# Mutating a minibinder against a Flavobacterium DKNYY family protein

The target is a DKNYY family protein from Flavobacterium.

Target sequence: MKLLLQLLFLFFINFTFSQDYREATILFNDSSSVKGFGEIRNNTIYFKVKQEDNPSKWSYDITKGLLFSGYGYSEKYEYVKFDKNTNPKIMEVVEEGKLTLYKYSKSVYRNNGGIFQNGLTIYSSSSEDLKETFYVKRKNAELATDISFSFKFRSKIYFADCEKIIEKINNGKFNKKNIPEMVYYYNDYCGETEDDTN

Starting binder sequence: QTQQERIDDRADNLEEAFVNAKTLDQFVEVAEKTTKFVQELQAIRARDGDDPEVDDAIDHMTKFLQKVLDRIAELQ

A model of the two together, with the target as the first chain:
């Protein structure tokens, strides 16, 4: 009996230490960086130098973002200002170039209904979905622009300097479903007009 | 046609109407139609509960309405 209780206690302790963070580099606004292990939760970067360390919390005030690594690829997340009255949100960097493309992903909650009796909820059903929004930013812009909302109109204004993109928006080859391809095209074939005026 | 597609189409039309507007009466019409659209979105949320696409549209169209009202004030 004592040995079984001791084994259960040791087993319980092991469960409390099973949280490994992903290999990452934290990026600071002063261009410095630190290698370690990181996680993103609720617009906050949690970071530790060694897996056995207690994590520290970082946010947009001094932190640029977090670069995940491992498995032969990398994913970069940066704090992005998209509205003057809203704090920066952490977003995935999908493409860098003359334009930077960001993807904001938000978990959302939907009520699917319930069963009610005498003013009490007896049963309730819900589901969780993922909403993705694309933002674009020119290097000198203060704010990123939501290109997912009102895509056709906003994209024709935003990409007015590239006639080929306008043609592809008008004929449907570029649409809300392939925004990354549109930005790849801009970075490869457009944008040099900003330097042509001299 | 999905609800999101209808929302996007109405937003496109209102933003285009704002850019093409030239007279005070045209800007006032854009403001009135935008106000009605926001009210309809608020009614959908009240009827159907929280919906992130509807919330996003309300935020965007409310900010757009303020821009239209500012332009109207400049022309008066």
């Amino acid at each position: 009996m004592k040995l079984l209780l001791q084994l259960l206690f040791l087993f319980f302790i092991n469960f409390t230490f099973s949280q490994d963070y992903r290999e990452a580099t934290i990026l600071f606004n002063d261009s410095s960086s630190v290698k370690g292990f990181g996680e993103i939760r609720n617009n906050t970067i949690y970071f530790k130098v060694k897996q056995e360390d207690n994590p520290s919390k970082w946010s947009y005030d001094i932190t640029k973002g977090l670069l995940f690594s491992g498995y032969g690829y990398s994913e970069k997340y940066e704090y992005v200002k998209f509205d003057k009255n809203t704090n920066p949100k952490i977003m995935e960097v999908v493409e860098e170039g003359k334009l930077t493309l960001y993807k904001y992903s938000k978990s959302v909650y939907r009520n699917n209904g319930g069963i009610f009796q005498n003013g009490l909820t007896i049963y309730s059903s819900s589901s969780e979905d993922l909403k993705e929004t694309f933002y674009v930013k020119r290097k000198n812009a203060e704010l990123a622009t939501d290109i997912s909302f009102s895509f056709k109109f906003r994209s024709k204004i935003y990409f007015a300097d590239c006639e080929k993109i306008i043609e592809k928006i008008n004929n449907g080859k570029f649409n809300k479903k392939n925004i990354p391809e549109m930005v790849y095209y801009y970075n490869d074939y457009c944008g040099e007009t900003e330097d042509d005026t001299n | 046609q999905t609800q999101q597609e209808r929302i996007d189409d109405r937003a496109d039309n209102l933003e285009e109407a704002f850019v093409n507007a030239k007279t005070l009466d045209q800007f006032v019409e854009v403001a009135e139609k935008t106000t009605k659209f926001v009210q309809e979105l608020q009614a959908i949320r009240a009827r159907d509960g929280d919906d992130p696409e509807v919330d996003d549209a309300i935020d965007h169209m409310t900010k757009f309405l303020q821009k239209v009202l500012d332009r109207i004030a400049e022309l008066q």

Every structure described here, and every rise or fall in binding, is a computational estimate rather than a measurement.

## Phenylalanine in place of His60

Would phenylalanine in place of the binder's His60 be a gain or a loss for binding?

Prediction: A loss.

His60, in helix 3, hydrogen-bonds to the target's Asp146 and Arg154 and rests against Asp146 and Phe149. Phenylalanine keeps a ring but cannot make those hydrogen bonds, which may be why the variant cannot be placed reliably on the target.

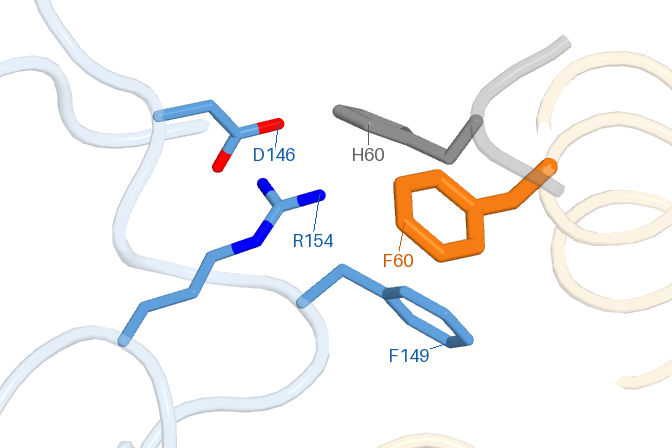
Phenylalanine in place of His60, with the old side chain gray, the new one orange, and the target's Asp146, Phe149 and Arg154 blue. Dashes in these pictures mark polar contacts in a single prediction; some don't hold up in repeat predictions, and the text doesn't count them.

## Arginine in place of Gln4

Would the binder bind better or worse with arginine in place of its Gln4?

Prediction: Worse, apparently.

Gln4, early in helix 1, only grazes the target's Lys176. Arginine could bring two positive charges together, although the variant's bound arrangement is too uncertain to confirm this.

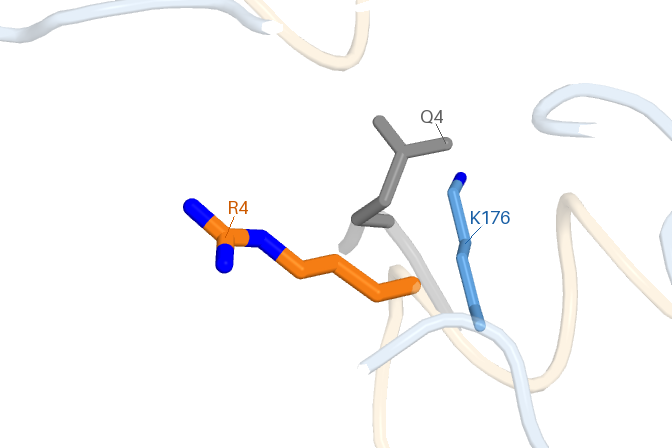
Arginine in place of Gln4, with the target's Lys176.

## Valine in place of Ile7, isoleucine in place of Ala11

Can you tell whether valine in place of the binder's Ile7, with isoleucine in place of Ala11, improves or worsens binding?

Prediction: The pair worsens it.

In helix 1, Ile7 brushes the target's Phe149 and Ala11 sits against it. The variant has no dependable bound structure. Isoleucine may be too bulky for alanine's spot, but the mutations' effects cannot be separated.

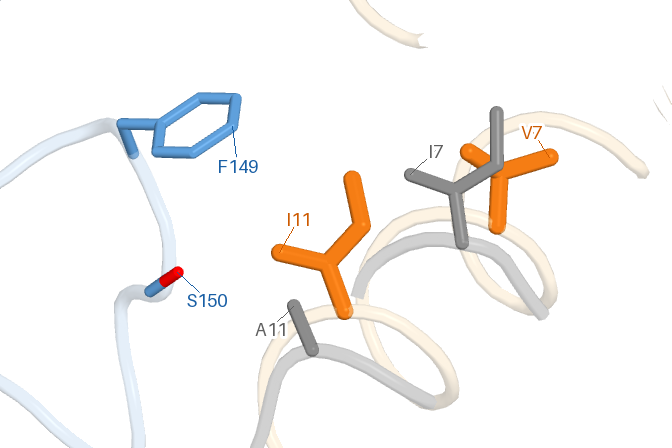
Valine in place of Ile7 and isoleucine in place of Ala11, with the target's Phe149 and Ser150.

## Lysine in place of Glu15

Does lysine in place of the binder's Glu15 raise binding?

Prediction: It doesn't; it lowers it.

From helix 1, Glu15 lies against the target's Phe153 and forms a salt bridge with its Arg154. Reversing the charge probably turns attraction into repulsion, and no clear binding mode emerges.

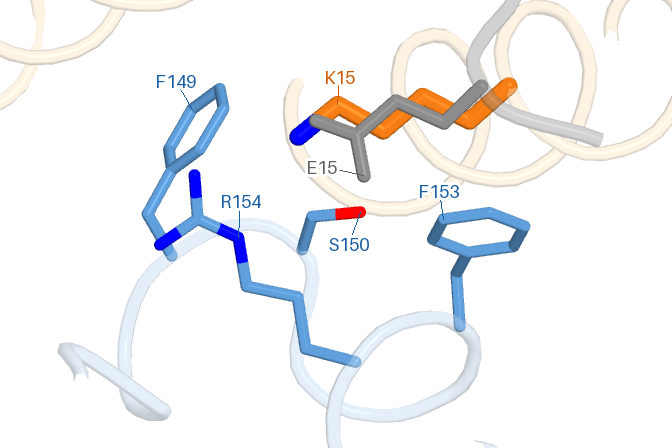
Lysine in place of Glu15, with the target's Phe149, Ser150, Phe153 and Arg154.

## Tryptophan in place of Asp51

Would tryptophan in place of the binder's Asp51 be a gain or a loss?

Prediction: A loss.

Asp51, in the loop before helix 3, makes a salt bridge with the target's Arg110. The variant's placement is uncertain, but a neutral ring cannot supply that charge pairing, which is a likely cost.

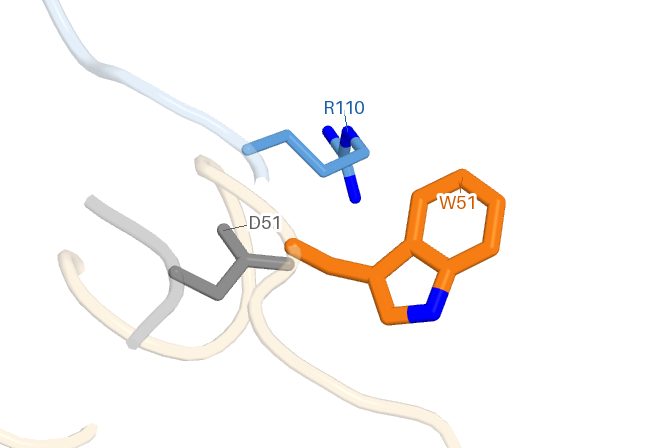
Tryptophan in place of Asp51, with the target's Arg110.

## Glutamate in place of Ala57

Would the binder do better or worse with glutamate in place of its Ala57?

Prediction: Worse.

Ala57, in helix 3, makes glancing contact with the target's Phe149. A longer, charged side chain plausibly fits poorly beside that hydrophobic ring, and the modelled complex is unreliable. The starting sequence remains the best design so far.

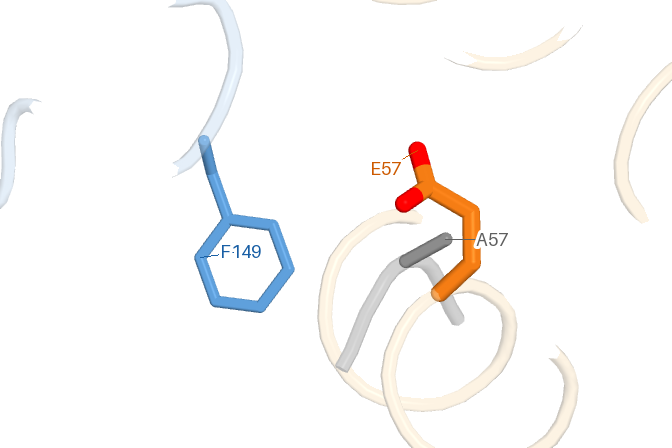
Glutamate in place of Ala57, with the target's Phe149.

## Histidine in place of Val19

Can you tell whether histidine in place of the binder's Val19 improves or worsens binding?

Prediction: It improves it greatly.

Val19, in helix 1, touches the target's Phe153. Histidine keeps that contact and also reaches the target's Ile157. Its longer, flat side chain seems to cover this nonpolar patch of helix more fully. His19 is carried forward.

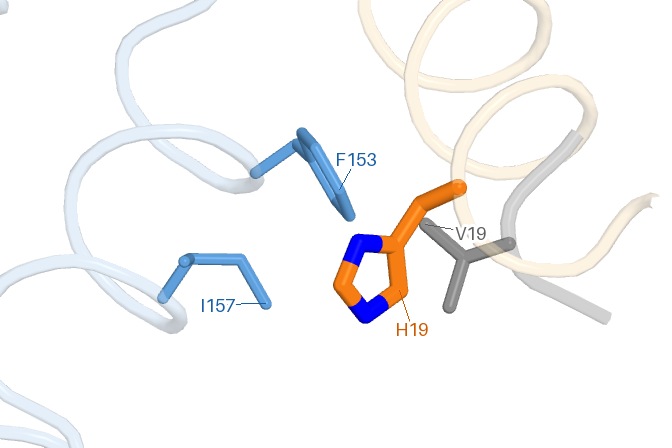
Histidine in place of Val19, with the target's Phe153 and Ile157.

## Glutamine in place of Asp8, aspartate in place of Glu53

Does glutamine in place of the binder's Asp8, with aspartate in place of Glu53, raise binding over the His19 design?

Prediction: It does.

In helix 1, Asp8 forms a salt bridge with the target's Lys176. Gln8 instead lies against the target's Phe149 and hydrogen-bonds to the backbone of Ser150. In helix 3, Glu53 pairs with the target's Arg110, while the shorter Asp53 pairs with both Arg110 and Lys131. The binder's Ala57 also settles against Phe149.

Either fuller coverage of that ring or better charge pairing could be responsible. Both mutations join the best design so far.

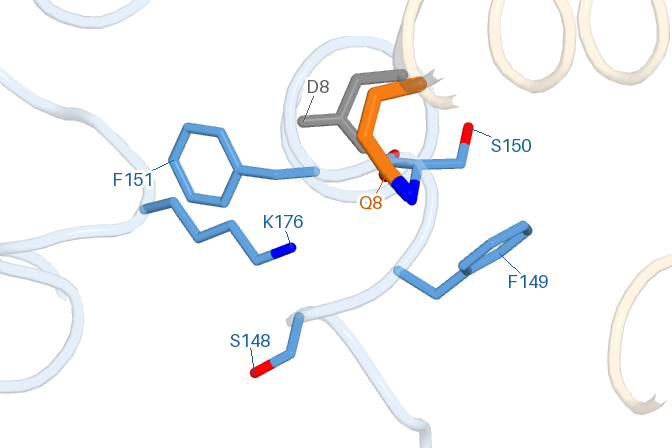
Glutamine in place of Asp8, with target residues including Phe149, Ser150 and Lys176.

## Asparagine in place of Gly49, tryptophan in place of Asp56

Would asparagine in place of the binder's Gly49, with tryptophan in place of Asp56, be a gain or a loss?

Prediction: A large loss.

The loop residue Gly49 skims the target's Asn111, whereas Asn49 finds no lasting partner. In helix 3, Asp56 rests against the target's Lys131 and forms a salt bridge with it. Trp56 loses the bridge but spreads over the target's Lys131, Thr133, Ser148 and Phe149.

Broader contact is no guarantee of improvement. Losing the charge, or glycine's flexibility in the loop, may matter more.

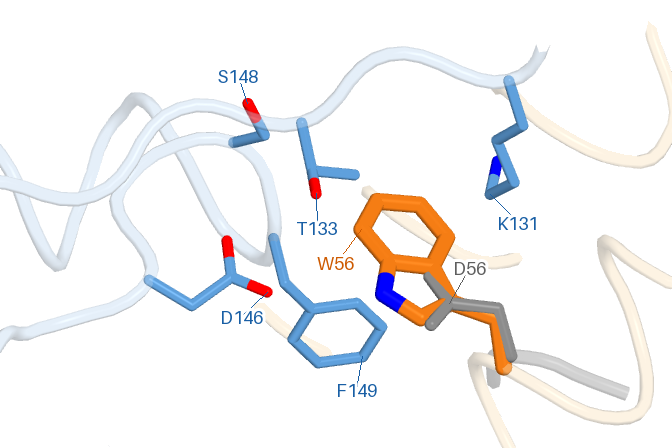
Tryptophan in place of Asp56, with target residues including Lys131, Thr133, Ser148 and Phe149.

## Valine in place of Gln8

Would the binder bind better or worse with valine in place of its Gln8?

Prediction: Much worse.

Gln8 both touches the target's Phe149 and hydrogen-bonds to its Ser150 backbone. Valine is shorter, has no polar tip and is less suited to helices. Any of these could explain why no convincing complex appears.

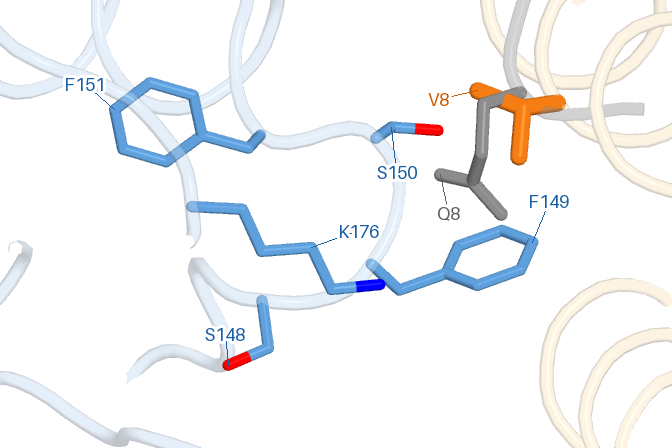
Valine in place of Gln8, with target residues including Phe149 and Ser150.

## Serine in place of Asp12

Can you tell whether serine in place of the binder's Asp12 improves or worsens binding?

Prediction: It improves it.

Asp12, in helix 1, presses against the target's Ser150 and Phe153, hydrogen-bonding to Ser150 and the Phe153 backbone. Serine keeps only the hydrogen bond to Ser150. Nearby, however, the binder's Asp9 gains a salt bridge with the target's Lys152, and the binder's Glu15 gains a hydrogen bond to Ser150.

A smaller, neutral residue may let its neighbours fit better. Ser12 is carried forward alongside Gln8, His19 and Asp53.

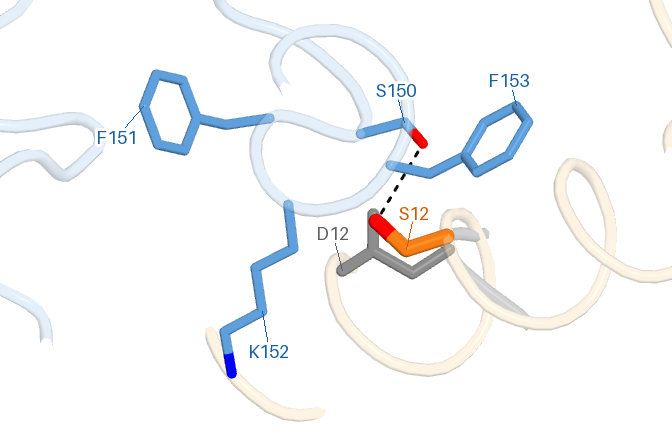
Serine in place of Asp12, with the target's Ser150, Phe151, Lys152 and Phe153.

## Tyrosine in place of Asp51

Does tyrosine in place of the binder's Asp51 raise binding over the best design so far?

Prediction: It doesn't; it lowers it.

Tyrosine leans on the target's Arg110, but the loop's salt bridge is gone, and the binder's Pro52 loses its own contact with that arginine. A ring appears to be a poor substitute for a negative charge here.

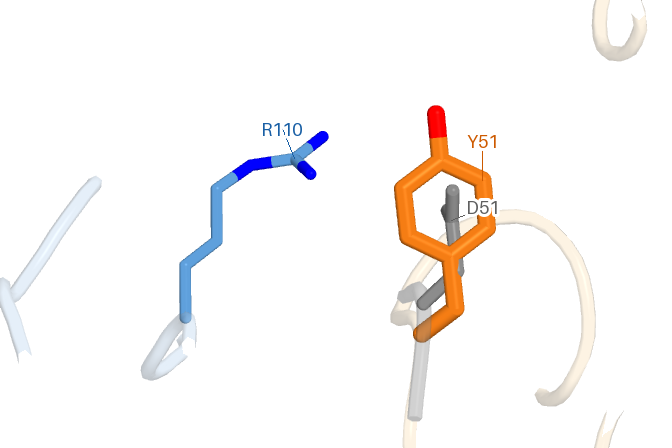
Tyrosine in place of Asp51, with the target's Arg110.

## Lysine in place of Ala11

Would lysine in place of the binder's Ala11 be a gain or a loss?

Prediction: A large loss.

Ala11 sets its methyl group against the target's Phe149. With long, charged lysine there, the binder has no well-defined position. The site probably needs a small side chain, which also fits the earlier variant containing Ile11.

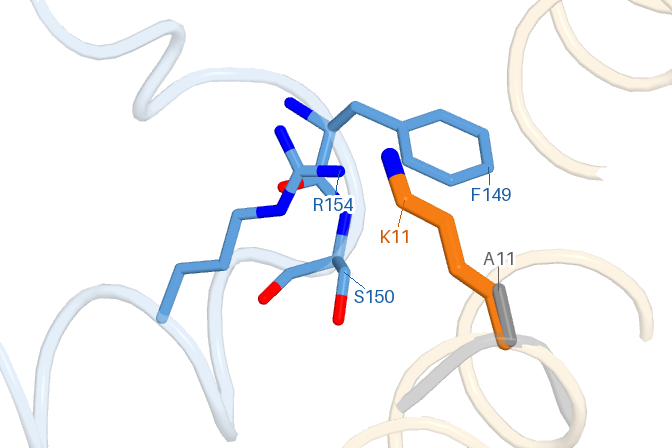
Lysine in place of Ala11, laid onto the earlier design's pose, with the target's Phe149, Ser150 and Arg154.

## Serine in place of Glu15, phenylalanine in place of His60

Would the binder do better or worse with serine in place of its Glu15 and phenylalanine in place of His60?

Prediction: Much worse.

In the best design so far, Glu15 engages the target's Ser150, Phe153 and Arg154, while His60 hydrogen-bonds to the target's Asp146 and touches Phe149. The variant yields no trustworthy complex. Neither the Arg154 salt bridge nor the Asp146 hydrogen bond is possible with the new side chains, though each mutation's share of the loss is unknown.

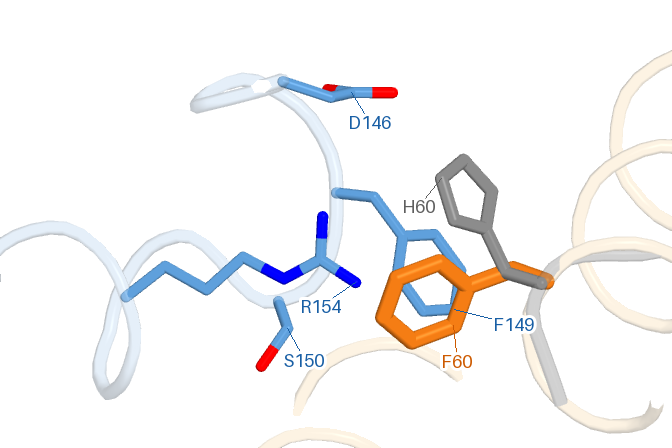
Phenylalanine in place of His60, laid onto the earlier design's pose, with the target's Asp146, Phe149, Ser150 and Arg154.

## Tyrosine in place of His60

Can you tell whether tyrosine in place of the binder's His60 improves or worsens binding?

Prediction: It worsens it sharply.

Tyrosine still meets the target's Phe149 but loses histidine's contact with Asp146, including the hydrogen bond. The binder's Ala57 also comes away from Phe149. New hydrogen bonds from the binder's Ser12 to the target's Ser150 and Phe153, involving backbone atoms, do not appear to compensate. As with phenylalanine, the larger ring seems unable to reproduce histidine's polar fit.

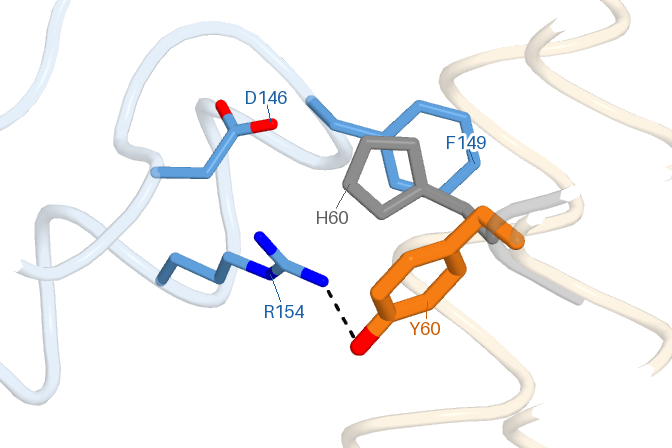
Tyrosine in place of His60, with the target's Asp146, Phe149 and Arg154.

## Tryptophan in place of Asp51, in the Ser12 design

Does tryptophan in place of Asp51 raise binding now that the binder carries Gln8, Ser12, His19 and Asp53?

Prediction: It doesn't; it lowers it.

This time tryptophan is modelled lying against the target's Arg110, where aspartate makes a salt bridge. The result matches that for tyrosine, again suggesting that this loop position needs its charge.

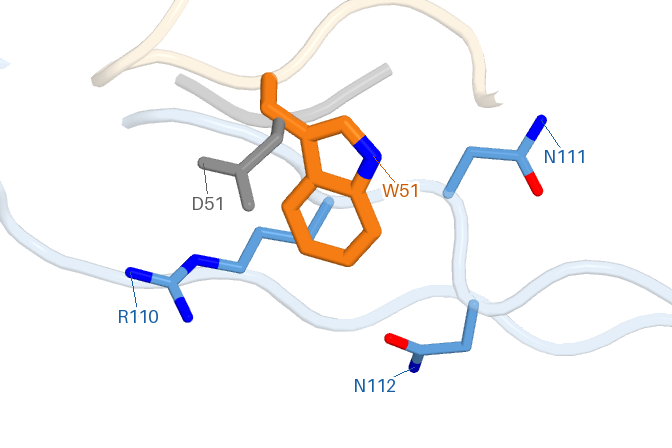
Tryptophan in place of Asp51, with the target's Arg110, Asn111 and Asn112.

## Tyrosine in place of Asp51, phenylalanine in place of His60

Would tyrosine in place of the binder's Asp51, with phenylalanine in place of His60, be a gain or a loss?

Prediction: A large loss.

The pair removes the groups that form a salt bridge with the target's Arg110 and a hydrogen bond with its Asp146, and how the variant would dock is unclear. Each mutation is unfavorable alone in an earlier variant, so both probably contribute.

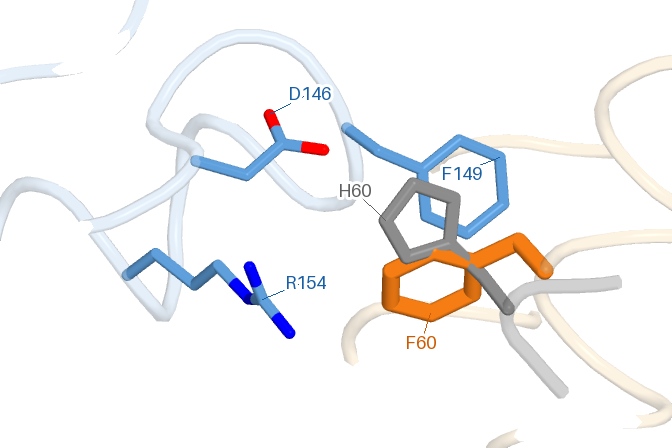
Phenylalanine in place of His60, with the target's Asp146, Phe149 and Arg154.

## What this target wants from a binder

The best design overall has glutamine in place of Asp8, serine in place of Asp12, histidine in place of Val19 and aspartate in place of Glu53. It is predicted to bind far better than the start, with a confidently modelled interface.

Final binder sequence: QTQQERIQDRASNLEEAFHNAKTLDQFVEVAEKTTKFVQELQAIRARDGDDPDVDDAIDHMTKFLQKVLDRIAELQ

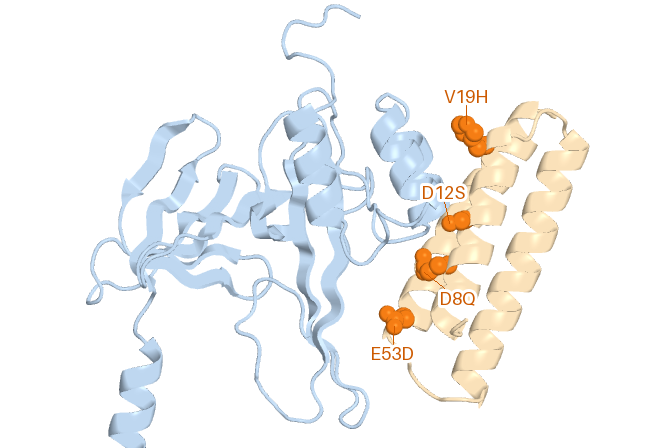
The whole final complex, with the target pale blue, the binder pale orange and the side chains that differ from the start as orange spheres.

The predictions favor a binder that fits closely around the target's Phe149 and Phe153. Binder residues Gln8, Ala11, Ala57, His60 and Met61 surround Phe149, with small, nonpolar side chains preferred at 11 and 57. The binder's Glu15, Glu16 and His19 cover Phe153, and histidine extends that coverage to the target's Ile157.

They also favor well-matched polar groups. These include glutamine at binder position 8 and a small serine at 12 for the target's Ser150, and histidine at 60 for its Asp146. Acidic binder residues meet the target's positive charges: Asp9 with Lys152, Glu15 with Arg154, Asp51 with Arg110, and Asp53 and Asp56 with Lys131.

In the binder, the predictions argue against positive charges at 4, 11 and 15, glutamate at 57, valine at 8, and phenylalanine or tyrosine at 60. They also discourage trading a salt bridge for a large aromatic ring at 51, and possibly at 56, even when the ring touches more of the target.